# Fitting a nanobody to an anti-sigma factor antagonist

How does a binder grip a surface that is partly greasy and partly polar? This site on an anti-sigma factor antagonist from Pseudonocardiaceae is mostly helical, and it mixes leucines, alanines and a proline with serines, a threonine and several charged residues. Covering the nonpolar atoms releases water, but a polar group that is covered needs a new partner.

The target sequence: MRSTDPNTLTSQSTPAAQPRPLDSHGMRIDTERRSGDVVVAHVSGEVDLLSAPELRQWVEQHTSAGNGLVIDLDGVGFLGSAGLSVLAELSEKATNDKLAWAVVATKRVVLRPLEATGLVSQMPVHSDVDEAVKAVADTE

The starting binder, a nanobody of 116 residues: EVQLVESGGGQVETGGSLRLSCQASGSIRSVDNIAWFRQRPGKEREFVATILIEVNLTTYGSSVKGRFTISRDNAKSTVYLQMNSLKPEDTAVYYCYAYTFTYDSWGQGTQVTVSS

Predicted starting complex, target first:
């Protein structure tokens, strides 16, 4: 008996794997909808020159009317200049458009670039997703 | 890896100007992320300004915004901090700071003293 052999599974044709929203450049974004019209991006991997455009696109697609945003960066292993630029742009847009948003970051690999650029003081940074979601939902 | 040397510190009167330089050397791969920090007497180091060349982004601490300008001469791997309208509160040791994903490097610092 071969319990793990794909050849012996009947028509368990994998439902088309849930499309990975953005994953071809070492970065992945998993989108989660939470209460209070808050959308969470769980970002993992490397945010660099090649992947940052995909994060920018995600942000643009989810800043439409009414919803708050949480950018969870605790899965990120590298945050480069291009990623910092996306966050700076979002911070400015959020101020100009009164967008409710927050960032989740607890790891040195993310906090250090945010501190070194002074961005940490220009955006709401929280230590966990539930706290960030509540803060964002409360300000909508 | 990257070695940083600050220069241009000194004494200046209130309202004056001073230009700091940070020369990067060593492993010269385009050092993207250069910042200035300062440590005022009795205080912790605090952020002053940063420049991210690859994305043409500059940011400033709130206490210096509008008075200080960070810039870079890529040909010489040098970053400058132009400090205008100086105040006694700007008296500090100014440090150049370079950082990457895996490590960071501090310069030795240059003293700026603003007299009334």
């Amino acid at each position: 008996m071969r319990s793990t052999d794909p050849n012996t599974l009947t028509s368990q044709s994998t439902p088309a794997a849930q499309p990975r929203p953005l994953d071809s450049h070492g970065m992945r974004i998993d989108t989660e909808r939470r209460s209070g019209d808050v959308v969470v991006a769980h970002v993992s991997g490397e945010v660099d020159l090649l992947s940052a455009p995909e994060l920018r696109q995600w942000v643009e697609q989810h800043t439409s009317a009414g919803n708050g945003l949480v950018i969870d960066l605790d899965g990120v292993g590298f945050l480069g200049s291009a990623g910092l630029s996306v966050l700076a742009e979002l911070s400015e847009k959020a101020t100009n458009d009164k967008l409710a948003w927050a960032v989740v970051a607890t790891k040195r690999v993310v906090l250090r670039p945010l501190e070194a650029t002074g961005l940490v003081s220009q955006m709401p940074v929280h230590s966990d997703v539930d706290e960030a979601v509540k803060a964002v939902a409360d300000t909508e | 890896e990257v070695q940083l040397v600050e220069s241009g510190g000194g004494q200046v009167e209130t309202g004056g100007s001073l230009r700091l330089s940070c020369q990067a050397s060593g492993s010269i791969r385009s050092v993207d992320n250069i910042a200035w920090f300062r440590q005022r007497p009795g205080k912790e180091r605090e952020f002053v300004a940063t420049i991210l060349i690859e994305v043409n982004l500059t940011t400033y601490g709130s206490s210096v915004k509008g008075r200080f300008t960070i810039s870079r001469d890529n040909a010489k791997s040098t970053v400058y901090l132009q400090m205008n309208s100086l105040k006694p509160e700007d008296t500090a040791v100014y440090y150049c700071y370079a950082y990457t994903f895996t490590y960071d490097s501090w310069g030795q610092g240059t003293q700026v003293t603003v007299s009334s």

Residues are numbered sequentially along each chain, with no antibody numbering scheme. All structures and binding outcomes here are computed, and none has been tested by experiment. Each mutant is made from the best design so far, called the reference, and is compared with it.

## Around the target's Ala116 and Leu84

The binder's Tyr97, in CDR3, rests against the target's Ala116. Is Tyr97 to Trp predicted to weaken or strengthen the association?

It weakens it greatly, and the prediction no longer finds a dependable pose. Tryptophan is bulkier than tyrosine and lacks its hydroxyl. An alanine lets the binder come very close, so there may be no room for the second ring.

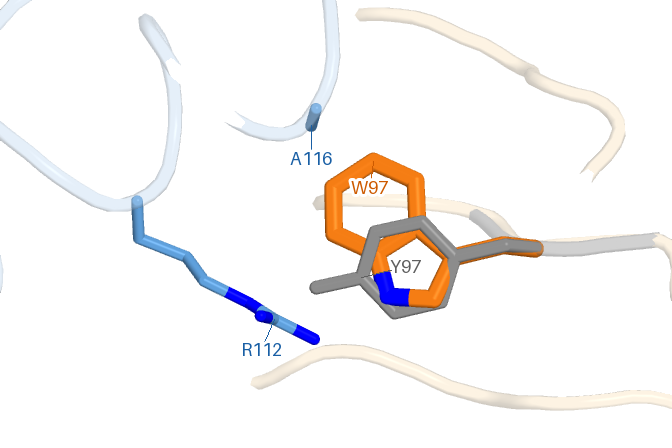
Tyr97 to Trp laid onto the reference's pose near Arg112 and Ala116, with the old side chain in gray, the new one in orange and the target's residues in blue. Here and below, any dashes link polar atoms that lie close in one sampled model; the text follows the consensus of the predictions, so the two can differ.

Also in CDR3, Tyr99 lies on the target's Pro113 and Ala116. Does predicted binding go up, go down or stay flat with Tyr99 to Ile?

It goes down. Ile99 keeps Ala116 and touches Arg112 but loses Pro113, while the binder's Asp32 gains a hydrogen bond to the target's Ser81. Aromatic rings stack well on proline, and a branched aliphatic chain probably cannot replace that flat face.

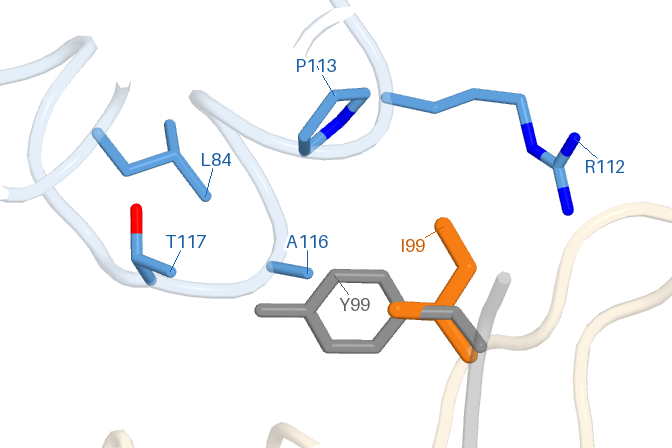
Tyr99 to Ile, with the target's Leu84, Arg112, Pro113, Ala116 and Thr117.

Leu52, in CDR2, nestles among the target's Ser81, Leu84 and Thr117. Would dropping Leu52 to Glu from the panel mean missing a better predicted binder?

No, modelled binding falls sharply, and the complex has no reliable arrangement. The likely cost is a carboxylate pressed against Leu84, where it would lose its water without finding a positive charge to pair with.

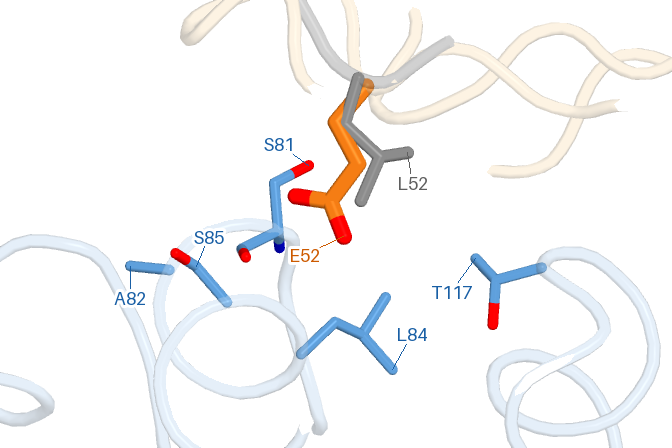
Leu52 to Glu laid onto the reference's pose, with the target's Ser81, Ala82, Leu84, Ser85 and Thr117.

Back at the binder's Tyr99, which covers Pro113 and Ala116, is the Tyr99 to Val mutant expected to bind worse?

Yes, worse. Val99 reaches only Ala116. Like isoleucine, valine is hydrophobic but leaves Pro113 behind, which suggests that shape and reach count here as well as greasiness.

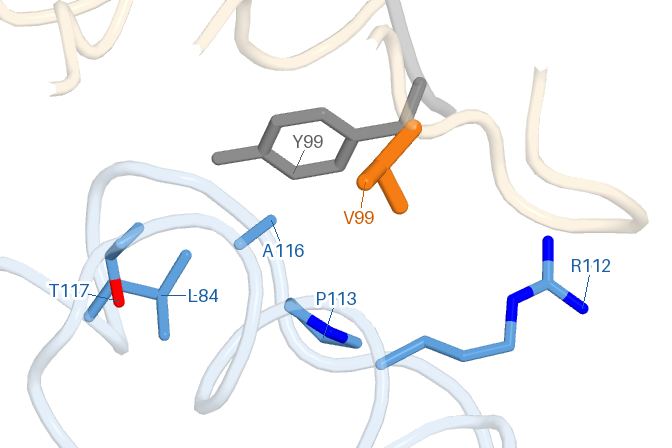
Tyr99 to Val, with the target's Leu84, Arg112, Pro113, Ala116 and Thr117.

Ala35, in CDR1, only grazes the target's Ala116. Does Ala35 to Tyr damage the modelled interface?

Yes, binding is predicted to suffer badly, and no trustworthy pose emerges. A faint contact need not mean a large cavity. The tyrosine ring probably overfills a narrow gap and holds the partners apart. The starting design is still the reference.

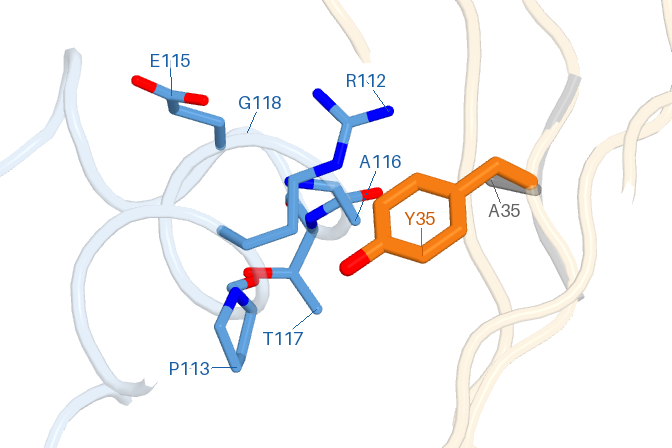
Ala35 to Tyr laid onto the reference's pose, with the target's Arg112, Pro113 and Glu115 through Gly118.

## Facing the target's Thr117 and Pro113

The binder's Thr50, in CDR2, sits against the target's Thr117. Does Thr50 to Asn weaken or strengthen the predicted association?

It strengthens it greatly, and this mutant becomes the reference. Asn50 still touches Thr117, the binder's Asn33 now joins it there, and the binder's Val55 loses its contact with Ser81. These small shifts do not explain so large a gain. Possibly a compact, neutral amide suits the partly polar threonine and lets neighboring side chains settle.

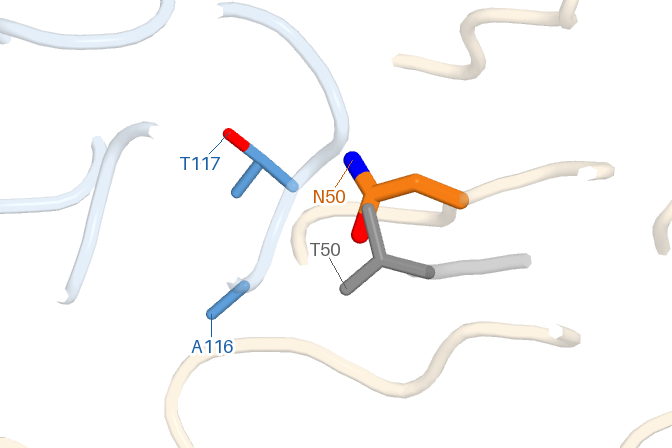
Thr50 to Asn, with the target's Ala116 and Thr117.

In this reference, Asn50 meets Thr117, Tyr99 spans Arg112, Pro113 and Ala116, and Tyr103 in CDR3 has no lasting contact with the target. Is predicted binding up, down or flat when Asn50 to Leu, Tyr99 to Phe and Tyr103 to Lys come together?

It is far down, with no convincing pose. Leucine removes the amide beside Thr117, phenylalanine removes a hydroxyl, and lysine adds a charge that might disturb CDR3. This mutant alone cannot show which mutation is responsible.

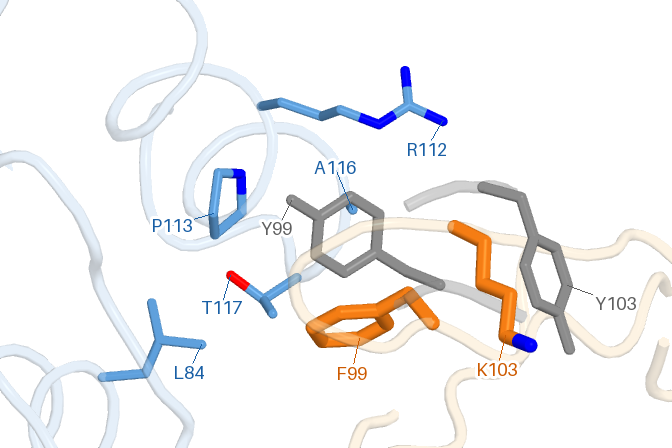
Tyr99 to Phe and Tyr103 to Lys, with the target's Leu84, Arg112, Pro113, Ala116 and Thr117.

The binder's Asp32, in CDR1, just brushes Ser81. Tyr99 still covers Arg112, Pro113 and Ala116, and Phe101 in CDR3 leans on the target's Phe78 and Val109. Would skipping the combination of Asp32 to Leu, Tyr99 to Phe and Phe101 to Tyr mean missing a better predicted binder?

Yes, it is predicted to bind better, and all three mutations pass into the new reference. Leu32 lies against Ser81, Leu84 and Pro113, and Phe99 keeps the contacts that tyrosine had. Tyr101 holds on to Phe78, trades Val109 for Pro113 and hydrogen bonds to the backbone of the target's Leu79. The binder's Glu54 also gains a hydrogen bond to Ser81.

Better nonpolar cover and new hydrogen bonds could both contribute, but no single mutation can take the credit. Since Phe99 is tolerated here, suspicion for the previous mutant's decline shifts toward Leu50 or Lys103.

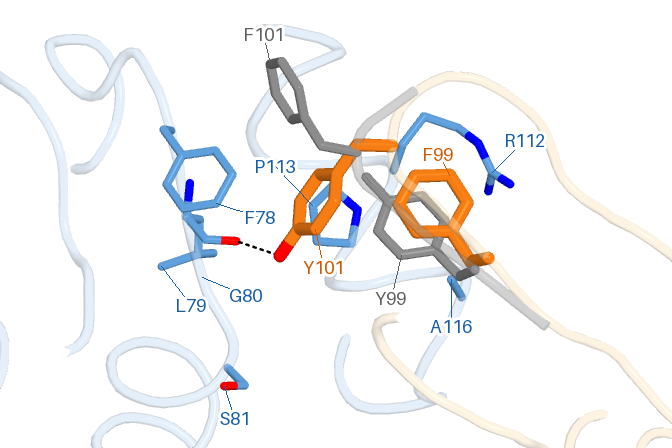
Phe101 to Tyr and Tyr99 to Phe, with the target's Phe78 through Ser81, Arg112, Pro113 and Ala116.

## From the target's Ser81 across to Thr117

The binder's Leu52 now rests on Ser81 and Leu84. Is the Leu52 to Pro mutant expected to bind worse?

Yes, far worse, and its placement on the target becomes uncertain. Proline is nonpolar, but it is short, restricts the backbone and has no amide hydrogen to donate. It may both uncover Leu84 and distort CDR2. Together with the glutamate result, this suggests a need for an uncharged side chain with leucine's reach.

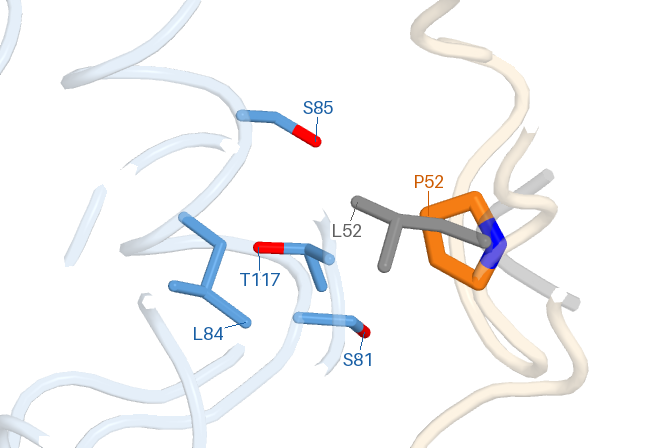
Leu52 to Pro, with the target's Ser81, Leu84, Ser85 and Thr117.

The binder's Leu32 touches Ser81, Leu84 and Pro113. Does Leu32 to Tyr harm the modelled interface?

Yes, predicted binding suffers, although the contacts look richer. Tyr32 keeps those partners, adds Gly80 and Thr117, and hydrogen bonds to the backbone of Leu79 and Gly80. Elsewhere the binder's Leu52 picks up Thr117, Val55 picks up Ser81, and Thr59 picks up Leu119.

The contacts do not account for the loss. The ring may crowd its neighbors or compete with Tyr101 for the Leu79 backbone. Touching more of the target does not guarantee a better prediction.

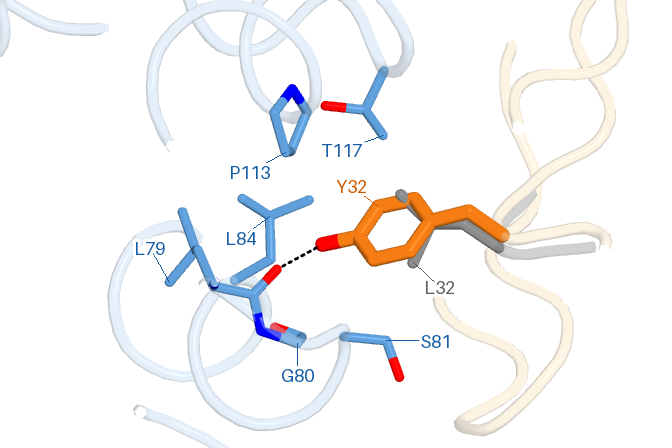
Leu32 to Tyr, with the target's Leu79, Gly80, Ser81, Leu84, Pro113 and Thr117.

The binder's Asn50 remains against Thr117. Is Asn50 to Asp predicted to weaken or strengthen the association?

It weakens it severely, leaving no pose that can be trusted. The two side chains are nearly the same size, so chemistry is the likely cause. Aspartate swaps an amide that can donate hydrogen bonds for a negative charge, which is costly to shield from water.

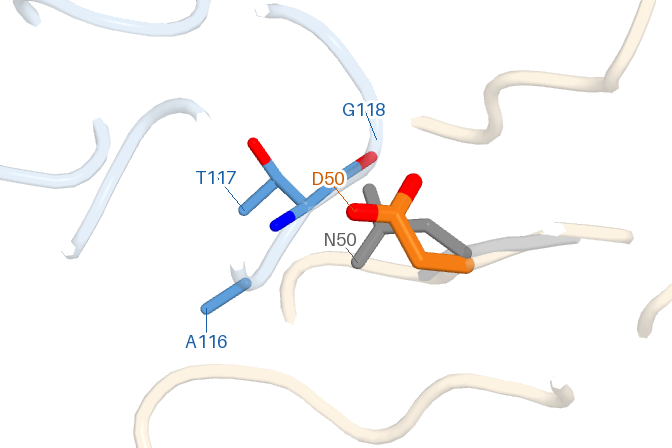
Asn50 to Asp laid onto the reference's pose, with the target's Ala116, Thr117 and Gly118.

Asn50 touches Thr117, Leu52 touches Ser81 and Leu84, and Tyr101 lies on Phe78 and Pro113 while bonding to the Leu79 backbone. Do Asn50 to Asp, Leu52 to Pro and Tyr101 to Ser together send predicted binding up, send it down or leave it flat?

They send it far down, again without a dependable pose. Asp50 and Pro52 each do this alone, so little is learned about Ser101. Serine probably cannot replace the ring or reach Leu79, but that effect is not isolated.

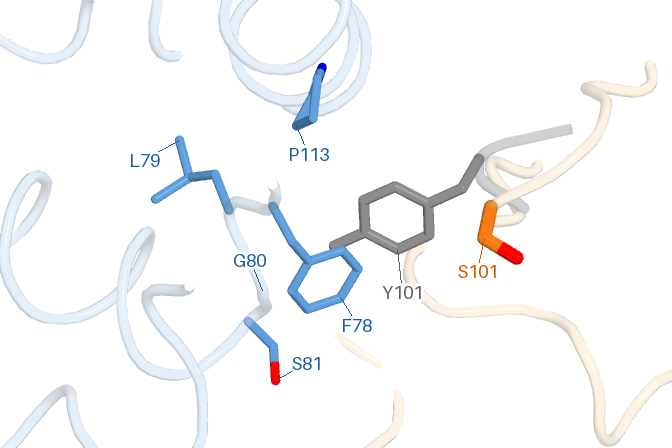
Tyr101 to Ser laid onto the reference's pose, with the target's Phe78 through Ser81 and Pro113.

## The end of the binder's CDR3

The binder's Thr102 makes no persistent contact with the target. Would leaving out Thr102 to Ser mean missing a better predicted binder?

No, it is expected to bind about the same, so the reference keeps Thr102. Serine stays clear of the target too, and the lost methyl group apparently matters little.

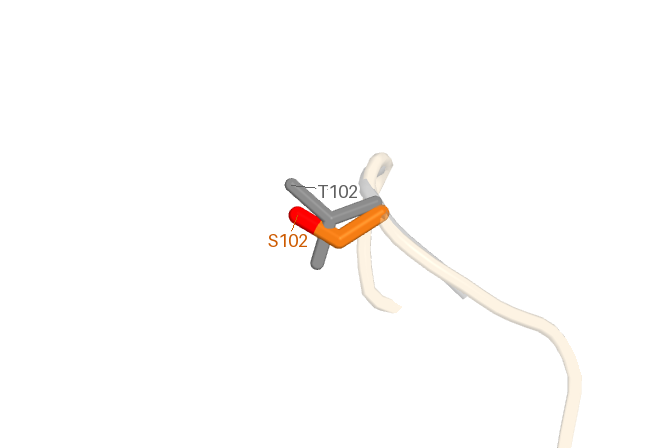
Thr102 to Ser, with no target residue near enough to be drawn.

The binder's Asp104 forms a salt bridge with the target's Arg112. Is the Asp104 to Ser mutant going to bind worse in the prediction?

No, about equally, and Asp104 stays. Ser104 gives up the salt bridge and finds no steady replacement. A charge pair exposed to water often earns little, because water satisfies both partners nearly as well, and that may be the case here.

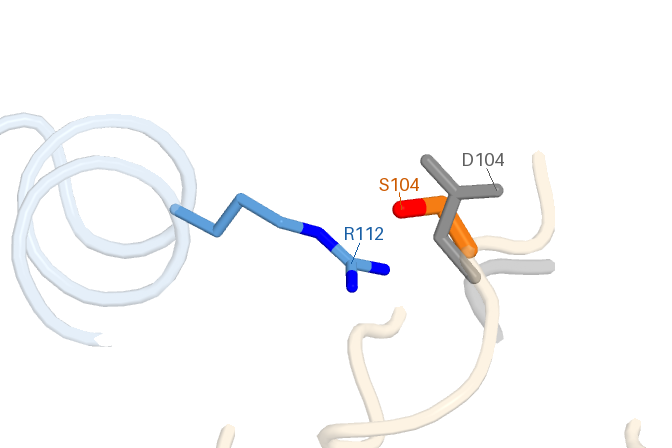
Asp104 to Ser, with the target's Arg112.

## CDR2 at the target's Thr117 and Ser85

With the binder's Asn50 still beside Thr117, does Asn50 to Tyr damage the modelled interface?

Yes, predicted binding suffers heavily, and no stable placement is found. The ring is probably too large. Threonine is accommodated here and asparagine does much better, while aspartate and tyrosine lose the pose, as does the combination containing leucine. That pattern points to a small, polar, uncharged side chain.

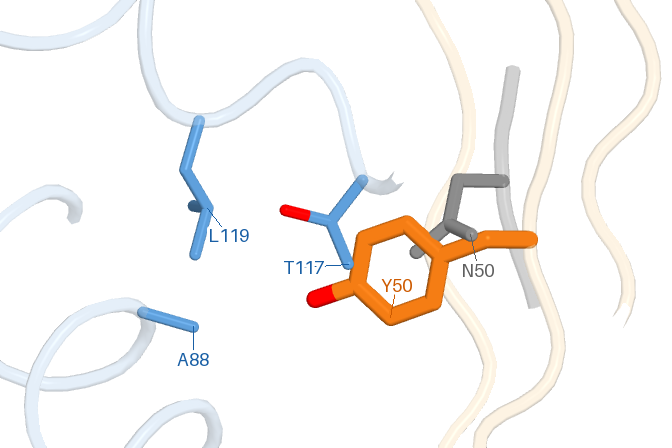
Asn50 to Tyr laid onto the reference's pose, with the target's Ala88, Thr117 and Leu119.

Leu57, in CDR2, touches the target's Ser85 in the reference. Does Leu57 to Phe weaken or strengthen the predicted association?

It strengthens it, and the mutant becomes the reference. Phe57 extends along the target's helix over Ser85, Ala88 and Glu89. The binder's Leu52 also gains Ser85, and Val55 gains Ser81 and Ala82. The small serine and alanine probably leave a shallow shelf that a flat ring covers better than leucine does.

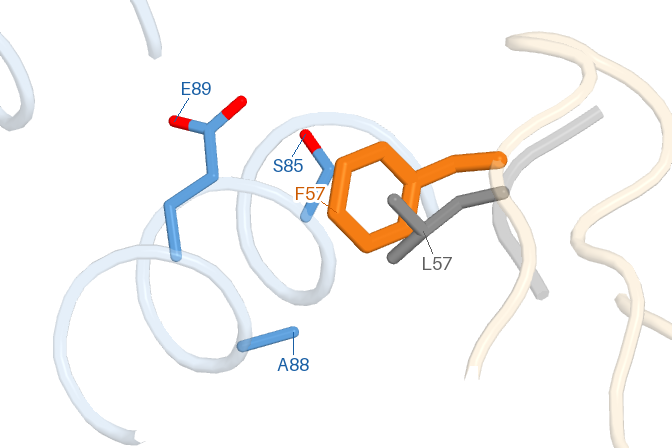
Leu57 to Phe, with the target's Ser85, Ala88 and Glu89.

## What this target asks of a binder

The best design overall carries Asp32 to Leu, Thr50 to Asn, Leu57 to Phe, Tyr99 to Phe and Phe101 to Tyr. It is predicted to bind far better than the starting design, with a confidently modelled interface.

Its sequence: EVQLVESGGGQVETGGSLRLSCQASGSIRSVLNIAWFRQRPGKEREFVANILIEVNFTTYGSSVKGRFTISRDNAKSTVYLQMNSLKPEDTAVYYCYAFTYTYDSWGQGTQVTVSS

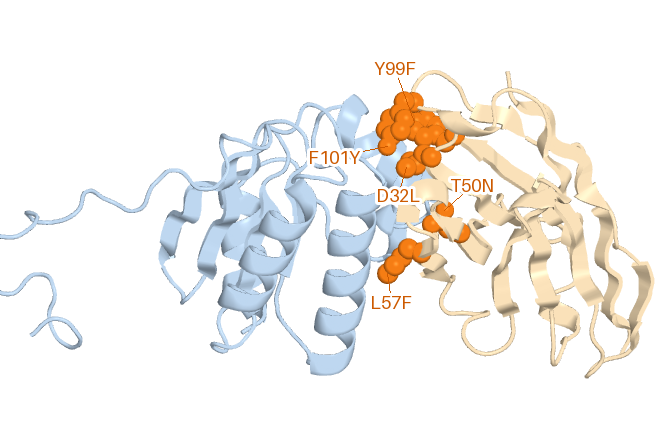
The whole final complex, with the target in pale blue, the binder in pale orange and the side chains that differ from the start as orange spheres.

The predictions favor close nonpolar cover of the target's Leu84, Pro113 and Ala116. Leucines at binder positions 32 and 52 meet Ser81 and Leu84, an aromatic ring at 99 lies over Pro113 and Ala116, and phenylalanine at 57 covers the helix from Ser85 to Glu89. Tyr101 combines packing on Phe78 with a bond to the Leu79 backbone, though its benefit, like that of Leu32 over aspartate, appears only in a combined mutant.

Against the target's Thr117, they favor a small neutral amide at binder position 50. Nearby in the final model, the binder's Asn33 hydrogen bonds to the Ala116 backbone and Tyr97 to Arg112. Toward the edge, the binder's Tyr60 backbone bonds to Gln122 and Lys65 pairs with Glu92, though neither is tested by mutation. Positions 102 and 104 accept serine, so the salt bridge to Arg112 looks optional.

The predictions disfavor negative charge at binder positions 50 and 52, proline at 52, branched aliphatic side chains at 99, tyrosine at 32, 35 or 50, and tryptophan at 97. Extra bulk is favored over the target's Ser85 and Ala88, while the space around Ala116 and Thr117 appears to have little room for it.